Side-chain changes in a nanobody modelled against a DUF1579 domain-containing protein

The starting design was a 116-residue nanobody whose third binding loop, CDR3, lay across the strands of a DUF1579 domain-containing protein from a Gemmatimonadota bacterium. All structures and binding outcomes were computed, and none was measured. Residues are numbered sequentially along each chain, without an antibody numbering scheme.

Target sequence: MAKSTFRPGPPPKSWTRTYEASGENVKYTDSLVDADGKAEVSEWTGSYDGKDHPFAGSPDYDAQAVKASNPFRATFTLKKAGKVVGTGTRVLSRDGKVMTIRLKLTNAKGQTFNNIRVFEKR

Starting nanobody: EVQLVESGGGLVQAGGSLRLFCAASGFTVSKFDMAWLRQAPGKRREWVALIDKNGKTYYADSVKDRFTISRDNAKNTVSLQMNSLKPEDTAIYFCARLIFLLASLWGQGTQVTVSS

The two are predicted to dock like this:
Amino acid sequence: MAKSTFRPGPPPKSWTRTYEASGENVKYTDSLVDADGKAEVSEWTGSYDGKDHPFAGSPDYDAQAVKASNPFRATFTLKKAGKVVGTGTRVLSRDGKVMTIRLKLTNAKGQTFNNIRVFEKR
Amino acid sequence: EVQLVESGGGLVQAGGSLRLFCAASGFTVSKFDMAWLRQAPGKRREWVALIDKNGKTYYADSVKDRFTISRDNAKNTVSLQMNSLKPEDTAIYFCARLIFLLASLWGQGTQVTVSS
């Protein structure tokens, strides 16, 4: 089970992200129970080639590009209808057991919101 | 078809050395992050040595300065030189192809047993 702190508003009751790698692709599924107990699921599949790949199951973005600069650090960009709506980093601890995601969200008015998600590998 | 095959494991006394080999087919090792992972009885699989696409090497603290990962692009192999072996190094050792520390391919493993 992953632990995370995120988003303007109450933090979720639980958040599990499951990663699978095959060939050159990475797939992950988010299973989230928000503070009100509502379950949400989203999914992404793509390679870490820095190119846009479709994002499914999110109302906030429809594409993500990810590029790894080394085995422990990757950057990403989120888009909606071709417009950048978020940028961030994913950083793994050296033992690979903790992943920290830092996300900057920028709304249409240019206001920036920062979010930190911390996941522990089970 | 893509494949990784490990070899070179065996029984060795504490303080001894072994060299593990990993032969890759169906893909080019230099285009991926490659790693050695190990799994001791009752423990989770953990990486111990990694060589990235640029040739930079990384080691877990428990094996640093004792283990050396290297890559032979001409033979399409990855190897692990293990020196000053300790009983706690006893494990099945796996060669793996990684994407951001996620194993996208690994072999059946080779047993290393270090007796005191």

In CDR3, Phe100 sat among target Tyr48, Pro71, Phe72, Arg73, Ala74, Arg90 and Leu92. Its neighbours Ile99, Leu101, Leu102 and Ser104 extended the interface, reaching target residues that included Tyr19, Ala21 and Val26. In CDR1, Phe32 rested against target Glu24. Binder Asp33 and the CDR2 residues Leu50, Asp52 and Tyr58 surrounded target Pro71, while framework Arg44 and Trp47 hydrogen-bonded to the backbone of target Arg122 and Arg94, respectively. Each variant carried two mutations in the binder and was compared with the template, the best design up to that point.

Introducing Phe32→Arg and Leu50→Ile improved predicted binding. Arg32 formed a salt bridge with target Glu24, where phenylalanine had only made packing contact, and Ile50 touched target Phe72 as well as Pro71. Binder Arg97 also paired with Glu24, and binder Leu101 and Ser104 gained backbone hydrogen bonds to target Pro71 and Gly23. Charge pairing and broader nonpolar contact were both plausible contributors, and the variant became the template.

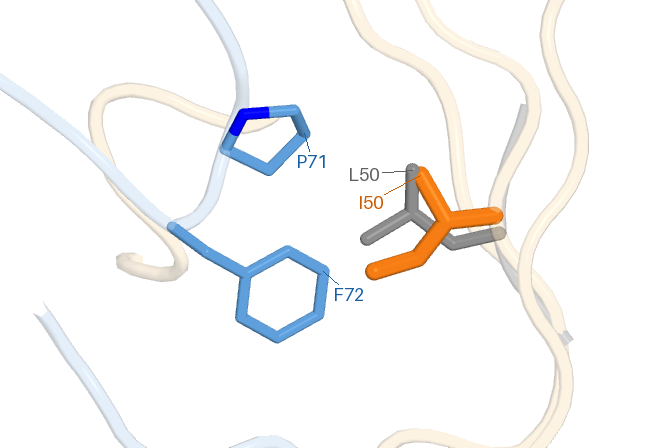
Leu50→Ile beside target Pro71 and Phe72, with the old side chain gray, the new one orange and target residues blue, as in all close-ups. Only one of the repeated predictions is pictured each time, with dashes for its possible hydrogen bonds; the description keeps to bonds found in a majority of the models.

Against this template, Arg32→Leu with Ile99→Leu was predicted to bind more weakly. Uncharged Leu32 lost the salt bridge to target Glu24 and found no stable replacement. Leu99 still touched target Glu24 and Val26 but no longer Tyr48, suggesting that the position of the side-chain branch mattered. The template was retained.

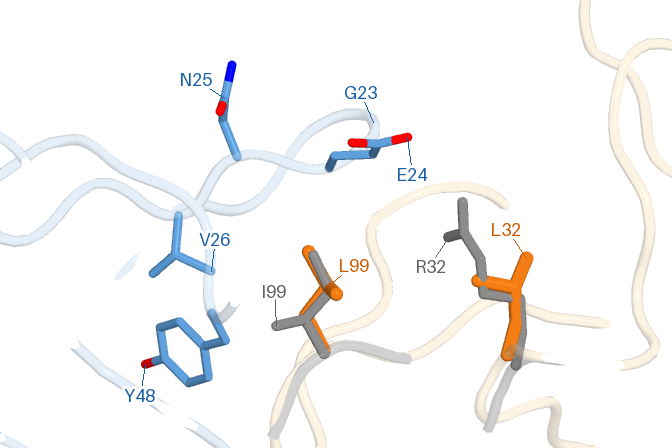
Ile99→Leu and Arg32→Leu with target Gly23, Glu24, Asn25, Val26 and Tyr48.

The variant carrying Tyr58→Leu and Leu102→Thr was classed as strongly reducing predicted affinity. No reliable pose emerged, so the new contacts could not be read. In the template, the Tyr58 ring lay against target Pro71 and Phe72, and Leu102 covered target Tyr19, Ala21 and Val26. Smaller side chains may have served these largely nonpolar patches poorly.

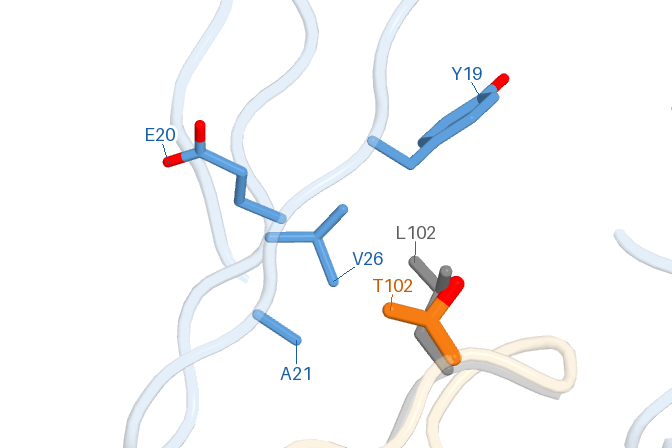
Leu102→Thr with target Tyr19, Glu20, Ala21 and Val26.

With Arg32→Phe and Asp33→Trp installed, the modelled binder was far inferior. Trp33 spread over target Ala68, Ser69, Asn70 and Pro71, whereas aspartate had reached only Pro71. However, Phe32 merely lay against target Glu24, both salt bridges to that residue disappeared, and binder Arg44 and Leu101 lost hydrogen bonds to the target backbone. The added surface apparently did not compensate for these polar losses.

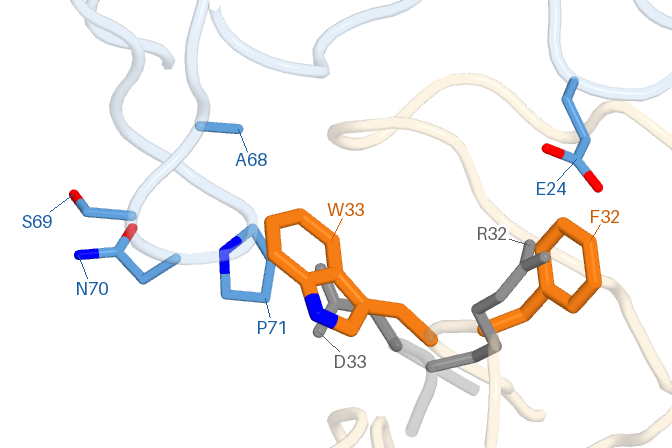
Asp33→Trp and Arg32→Phe with target Glu24, Ala68, Ser69, Asn70 and Pro71.

Arg32→Gly together with Leu101→Ile hindered predicted binding. Ile101 reproduced the leucine's contacts with target Phe72 and Leu92 and its backbone hydrogen bond to Pro71. Gly32 had no side chain to offer target Glu24, making the missing salt bridge the more visible explanation, although the mutations were not tested separately.

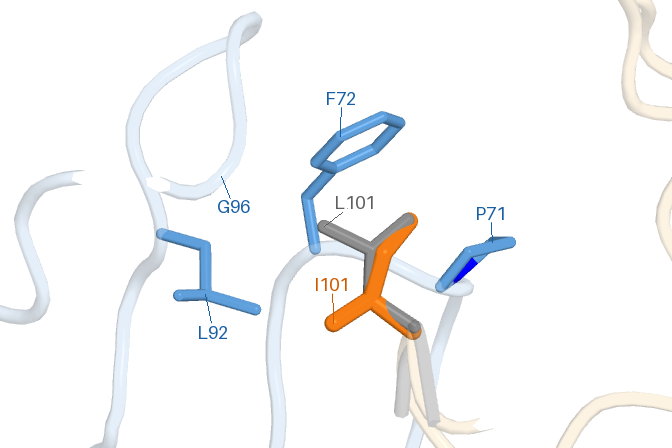
Leu101→Ile with target Pro71, Phe72, Leu92 and Gly96.

Introducing Asp52→Tyr and Ile99→Asn produced a steep decline in predicted binding. The variant could not be placed on the target with confidence. Tyrosine added bulk where Asp52 had touched target Pro71, and asparagine put a polar amide where Ile99 had met target Glu24, Val26 and Tyr48. Either crowding or the loss of nonpolar contact could have been responsible.

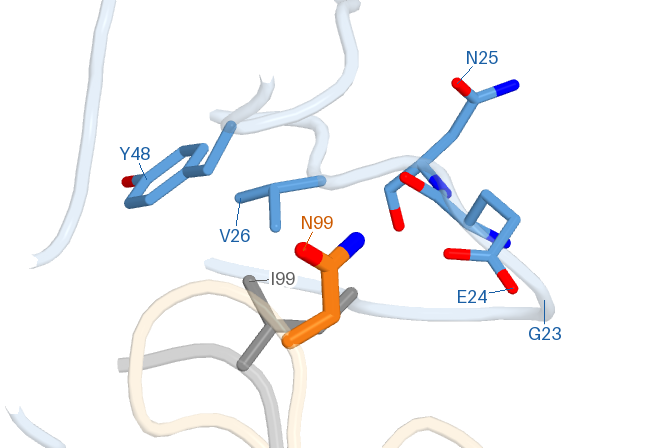
Ile99→Asn, laid onto the template's pose, with target Gly23, Glu24, Asn25, Val26 and Tyr48.

Relative to the template, Arg97→Pro with Phe100→Arg gave a poorer predicted binder. Pro97 kept neither the salt bridge to target Glu24 nor the hydrogen bond to the Gly23 backbone, and binder Arg32 lost its salt bridge too. Of the phenylalanine's partners, Arg100 retained only target Tyr48 and Leu92. A flexible, charged side chain seemed a poor substitute for a ring in this largely hydrophobic site.

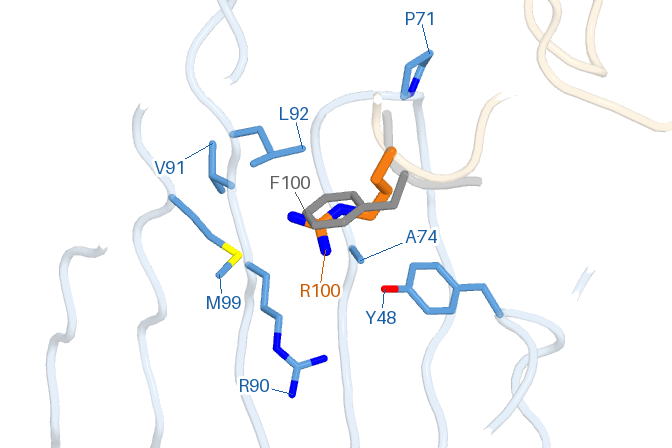
Phe100→Arg with target Tyr48, Pro71, Ala74, Arg90, Val91, Leu92 and Met99.

The Arg32→Ser and Leu101→Glu variant was classed as sharply lowering predicted affinity. Its pose was too uncertain to interpret. Serine could not replace the charge that had paired with target Glu24, and glutamate brought a carboxylate to a position that had faced target Phe72 and Leu92. Burying that charge would probably have been costly.

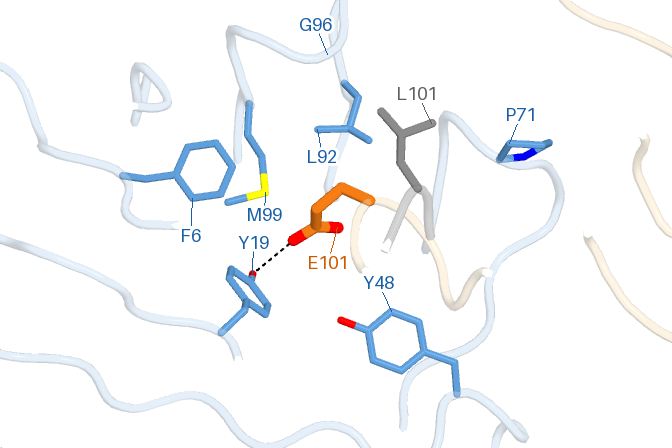
Leu101→Glu with target Phe6, Tyr19, Tyr48, Pro71, Leu92, Gly96 and Met99.

With Asp52→Leu and Tyr58→Asp in CDR2, the binder was predicted to be inferior. Leu52 touched target Pro71, as the aspartate had. Asp58 gained a salt bridge to target Arg94 but gave up the tyrosine's contacts with Pro71 and Phe72. An ion pair at this position may have been worth less than the aromatic packing it replaced.

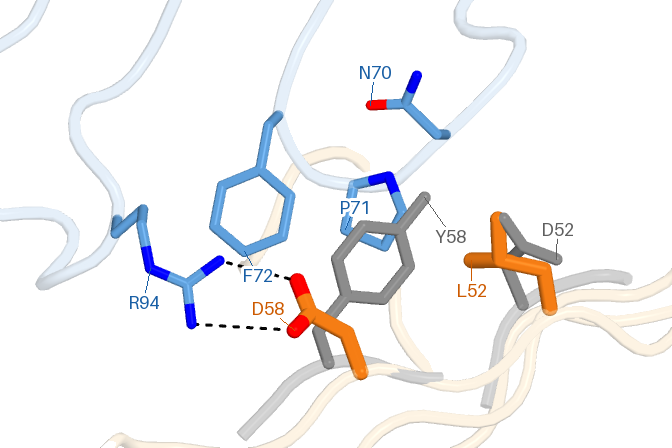
Tyr58→Asp and Asp52→Leu with target Asn70, Pro71, Phe72 and Arg94.

Leu101→Gln combined with Leu102→Gly greatly hindered modelled binding. Gln101 touched target Tyr19 and Leu92 but lost Phe72 and the backbone bond to Pro71. Gly102 made no lasting contact, and binder Ser104 lost contacts along target Ala21, Ser22 and Gly23. The two leucines appeared to help hold this stretch of CDR3 against the target.

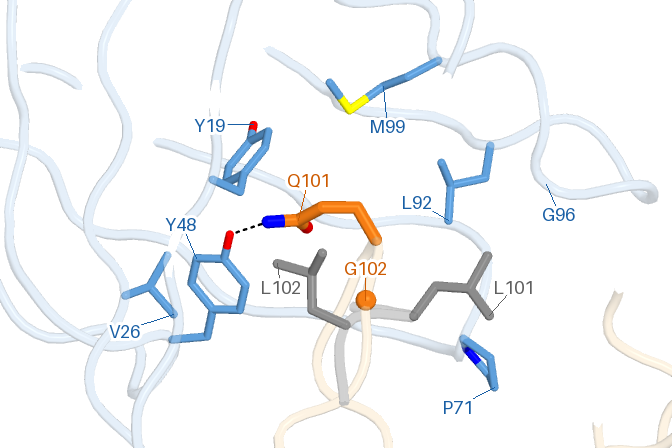
Leu101→Gln and Leu102→Gly with target Tyr19, Val26, Tyr48, Pro71, Leu92, Gly96 and Met99.

Introducing Arg97→Lys and Ala103→Pro brought an improvement in predicted binding. Lys97 preserved the arginine's salt bridge to target Glu24 and hydrogen bond to the Gly23 backbone, while Pro103, like alanine, only grazed target Ala21. The contacts did not explain the gain. Both mutations were carried forward in the new template.

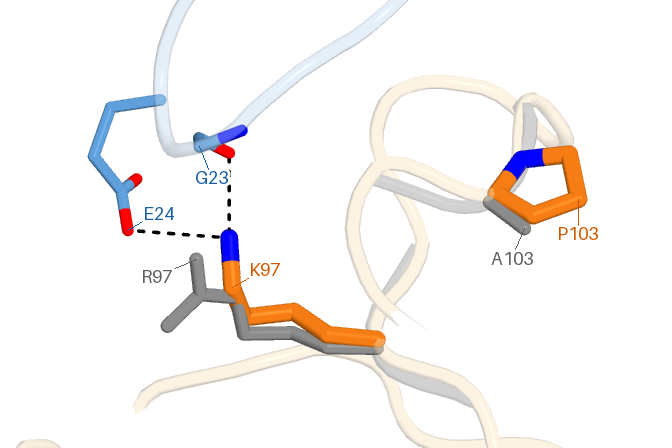
Arg97→Lys and Ala103→Pro with target Gly23 and Glu24.

Against that template, Asp52→Tyr with Leu101→His was expected to bind far more weakly. The model yielded no dependable pose. Histidine placed a polar ring where leucine had met target Phe72 and Leu92, and tyrosine again enlarged the residue beside target Pro71. Both Tyr52 variants had lacked a reliable pose, but each also altered a hydrophobic CDR3 residue, leaving the cause unresolved.

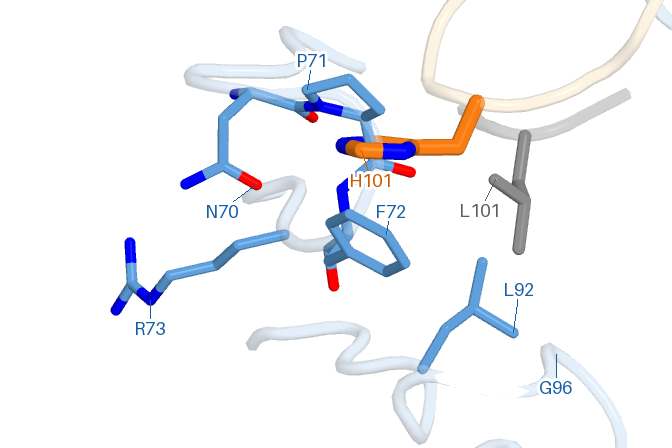
Leu101→His, laid onto the template's pose, with target Asn70, Pro71, Phe72, Arg73, Leu92 and Gly96.

The pairing of Arg32→Tyr and Ile99→Leu was classed as greatly reducing predicted affinity. Tyr32 lay against target Glu24 and hydrogen-bonded to it, but offered no countercharge. Leu99 again missed target Tyr48, and binder Ser104 lost its hydrogen bonds to target Gly23. The result was consistent with a preference for a cation at binder position 32 and isoleucine at 99.

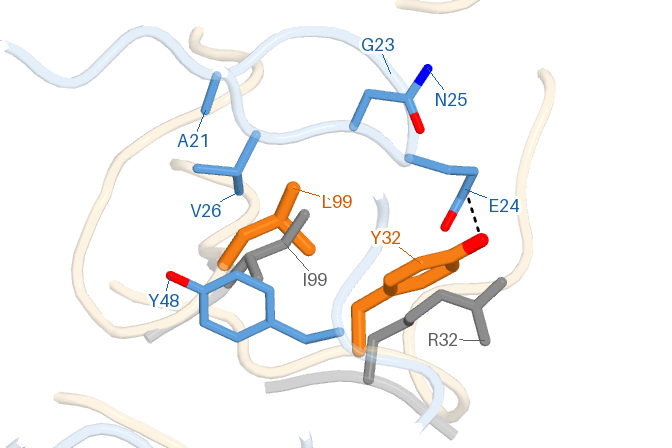
Ile99→Leu and Arg32→Tyr with target Ala21, Gly23, Glu24, Asn25, Val26 and Tyr48.

With Arg32→Lys and Pro103→Ala installed, the modelled binder was roughly equivalent. Lys32 kept the salt bridge to target Glu24, and Ala103 remained in marginal contact with target Ala21, although binder Arg44 lost its bond to target Arg122. Unless the two effects cancelled, either cation served at position 32 and the proline contributed little. The template kept Arg32 and Pro103.

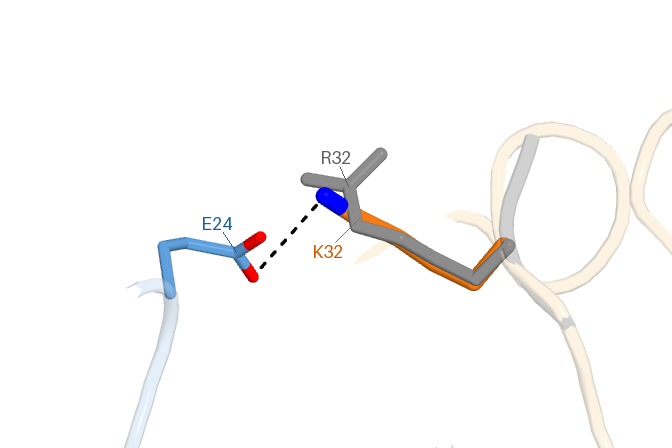
Arg32→Lys beside target Glu24.

Lys97→Ser along with Leu101→Phe severely hindered predicted binding. Phe101 kept the leucine's contacts and also reached target Gly96. The short, neutral Ser97 lost both the salt bridge to target Glu24 and the hydrogen bond to Gly23. That loss was the clearer explanation, though a cost from the larger ring could not be excluded.

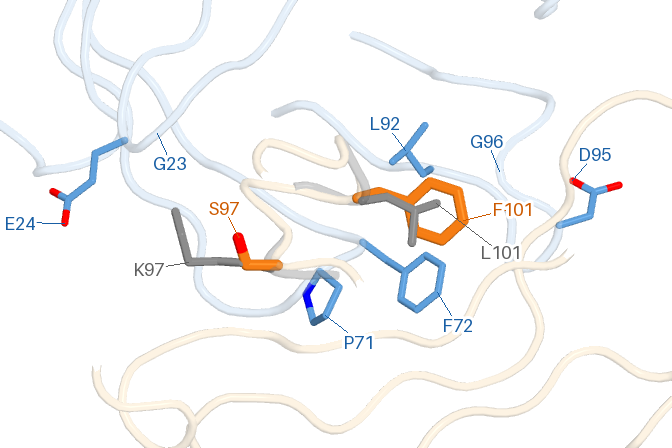
Leu101→Phe and Lys97→Ser with target Gly23, Glu24, Pro71, Phe72, Leu92, Asp95 and Gly96.

Introducing Lys97→Arg and Phe100→Tyr led to a decline in predicted binding. Arg97 made the same interactions as lysine, and Tyr100 kept the phenylalanine's contacts while adding a hydrogen bond to the backbone of target Arg90. The contacts thus gave no clear reason for the decline. Burying a hydroxyl may have carried a cost, or lysine may have suited position 97 better.

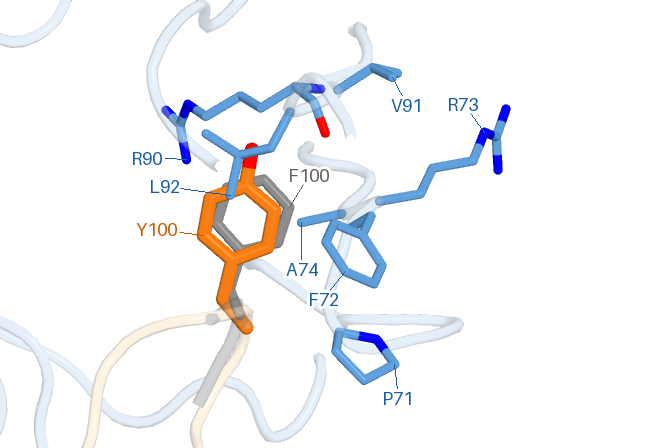
Phe100→Tyr with target Pro71, Phe72, Arg73, Ala74, Arg90, Val91 and Leu92.

Compared with the template, Asp33→Phe with Phe100→Trp gave a better predicted binder. Trp100 kept every partner of the phenylalanine and added target Tyr19, Ala68, Pro71 and Met99. Phe33 extended beyond target Pro71 to Ala68 and Asn70. Unlike the earlier Trp33 variant, this one enlarged the packed surface while keeping the salt bridges to target Glu24. Fuller packing probably explained the gain, though the share of each ring was unknown, and the variant became the template.

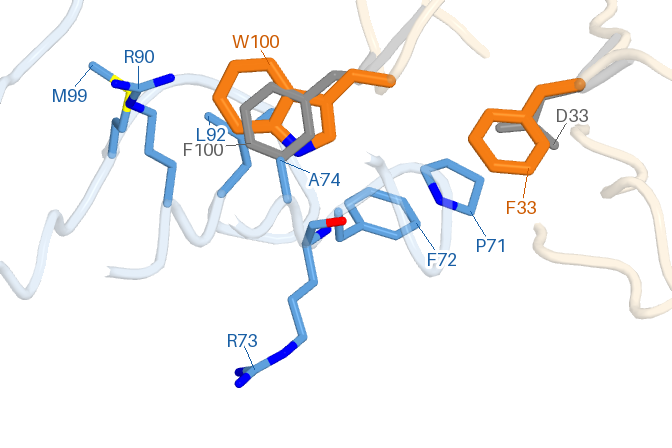
Phe100→Trp and Asp33→Phe with target Pro71, Phe72, Arg73, Ala74, Arg90, Leu92 and Met99.

The variant with Tyr58→Ser and Leu101→Gly was classed as markedly lowering predicted affinity. Ser58 touched target Phe72 but no longer Pro71. Gly101 kept the backbone hydrogen bond to Pro71 while losing the leucine's packing against target Pro71, Phe72 and Leu92. The backbone bond was apparently insufficient once both side chains had been trimmed.

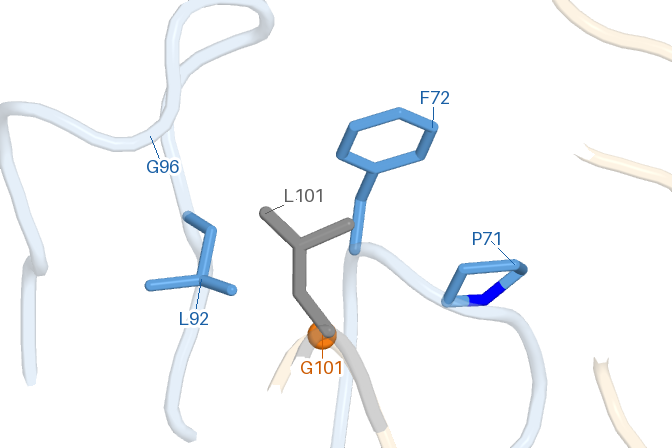
Leu101→Gly with target Pro71, Phe72, Leu92 and Gly96.

With Lys97→Leu and Leu101→Phe installed, the binder was predicted to be far inferior. Leu97 made no stable contact in place of the lysine's bonds to target Gly23 and Glu24. Phe101 now touched only target Leu92 and lost the backbone bond to Pro71, perhaps because it fitted poorly beside binder Trp100. Both Phe101 variants also lacked a cation at position 97, so the ring's own effect remained uncertain.

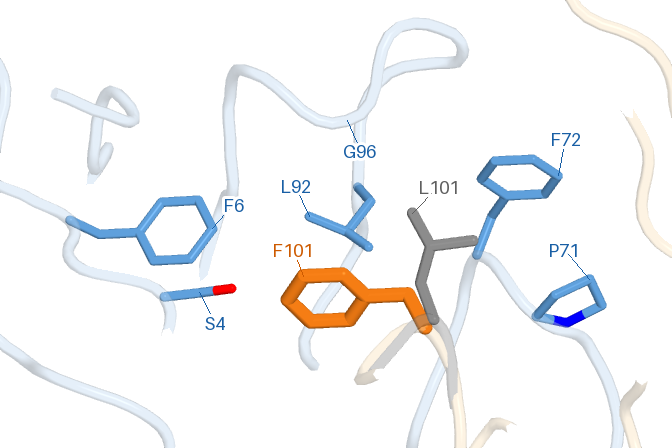
Leu101→Phe with target Ser4, Phe6, Pro71, Phe72, Leu92 and Gly96.

The best design overall carried Phe32→Arg, Asp33→Phe, Leu50→Ile, Arg97→Lys, Phe100→Trp and Ala103→Pro. It was predicted to bind far better than the starting nanobody, and its interface was modelled with confidence.

Final sequence: EVQLVESGGGLVQAGGSLRLFCAASGFTVSKRFMAWLRQAPGKRREWVAIIDKNGKTYYADSVKDRFTISRDNAKNTVSLQMNSLKPEDTAIYFCAKLIWLLPSLWGQGTQVTVSS

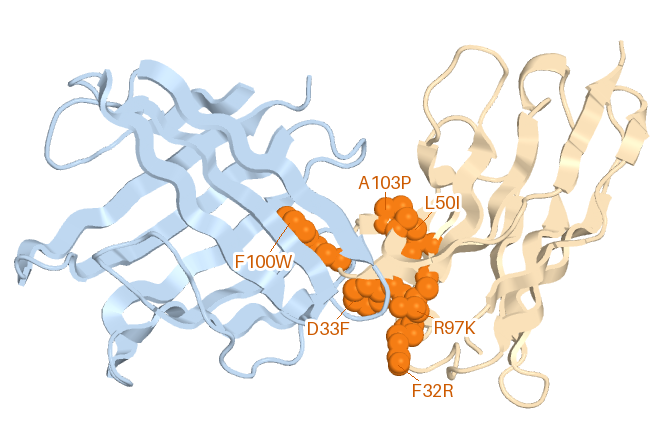
The whole final complex, with the target pale blue, the binder pale orange and side chains that differ from the start shown as orange spheres.

Taken together, and allowing that mutations were always paired, the predictions favored a hydrophobic CDR3 flanked by positive charge. Binder position 100 suited a large aromatic, with tryptophan in the best design filling the site around target Tyr48, Phe72, Ala74, Leu92 and Met99. Beside it, Ile99 covered target Val26 and Tyr48, Leu101 met Phe72 and Leu92, and Leu102 covered Tyr19, Ala21 and Val26. The backbones of binder Leu101 and Ser104 hydrogen-bonded to target Pro71 and Gly23. Target Glu24 was best matched by long cations at both binder positions 32 and 97, while the loop around target Pro71 was well served by binder Phe33, Ile50 and Tyr58.

The predictions disfavored neutral residues at binder positions 32 and 97, polar or very small replacements from 99 to 102, and loss of the ring at 58. Neither variant that replaced Asp52 with tyrosine, nor the one with leucine, improved on its template. Extra contacts did not guarantee a gain, and the favored designs added packing while preserving both charge pairs to target Glu24.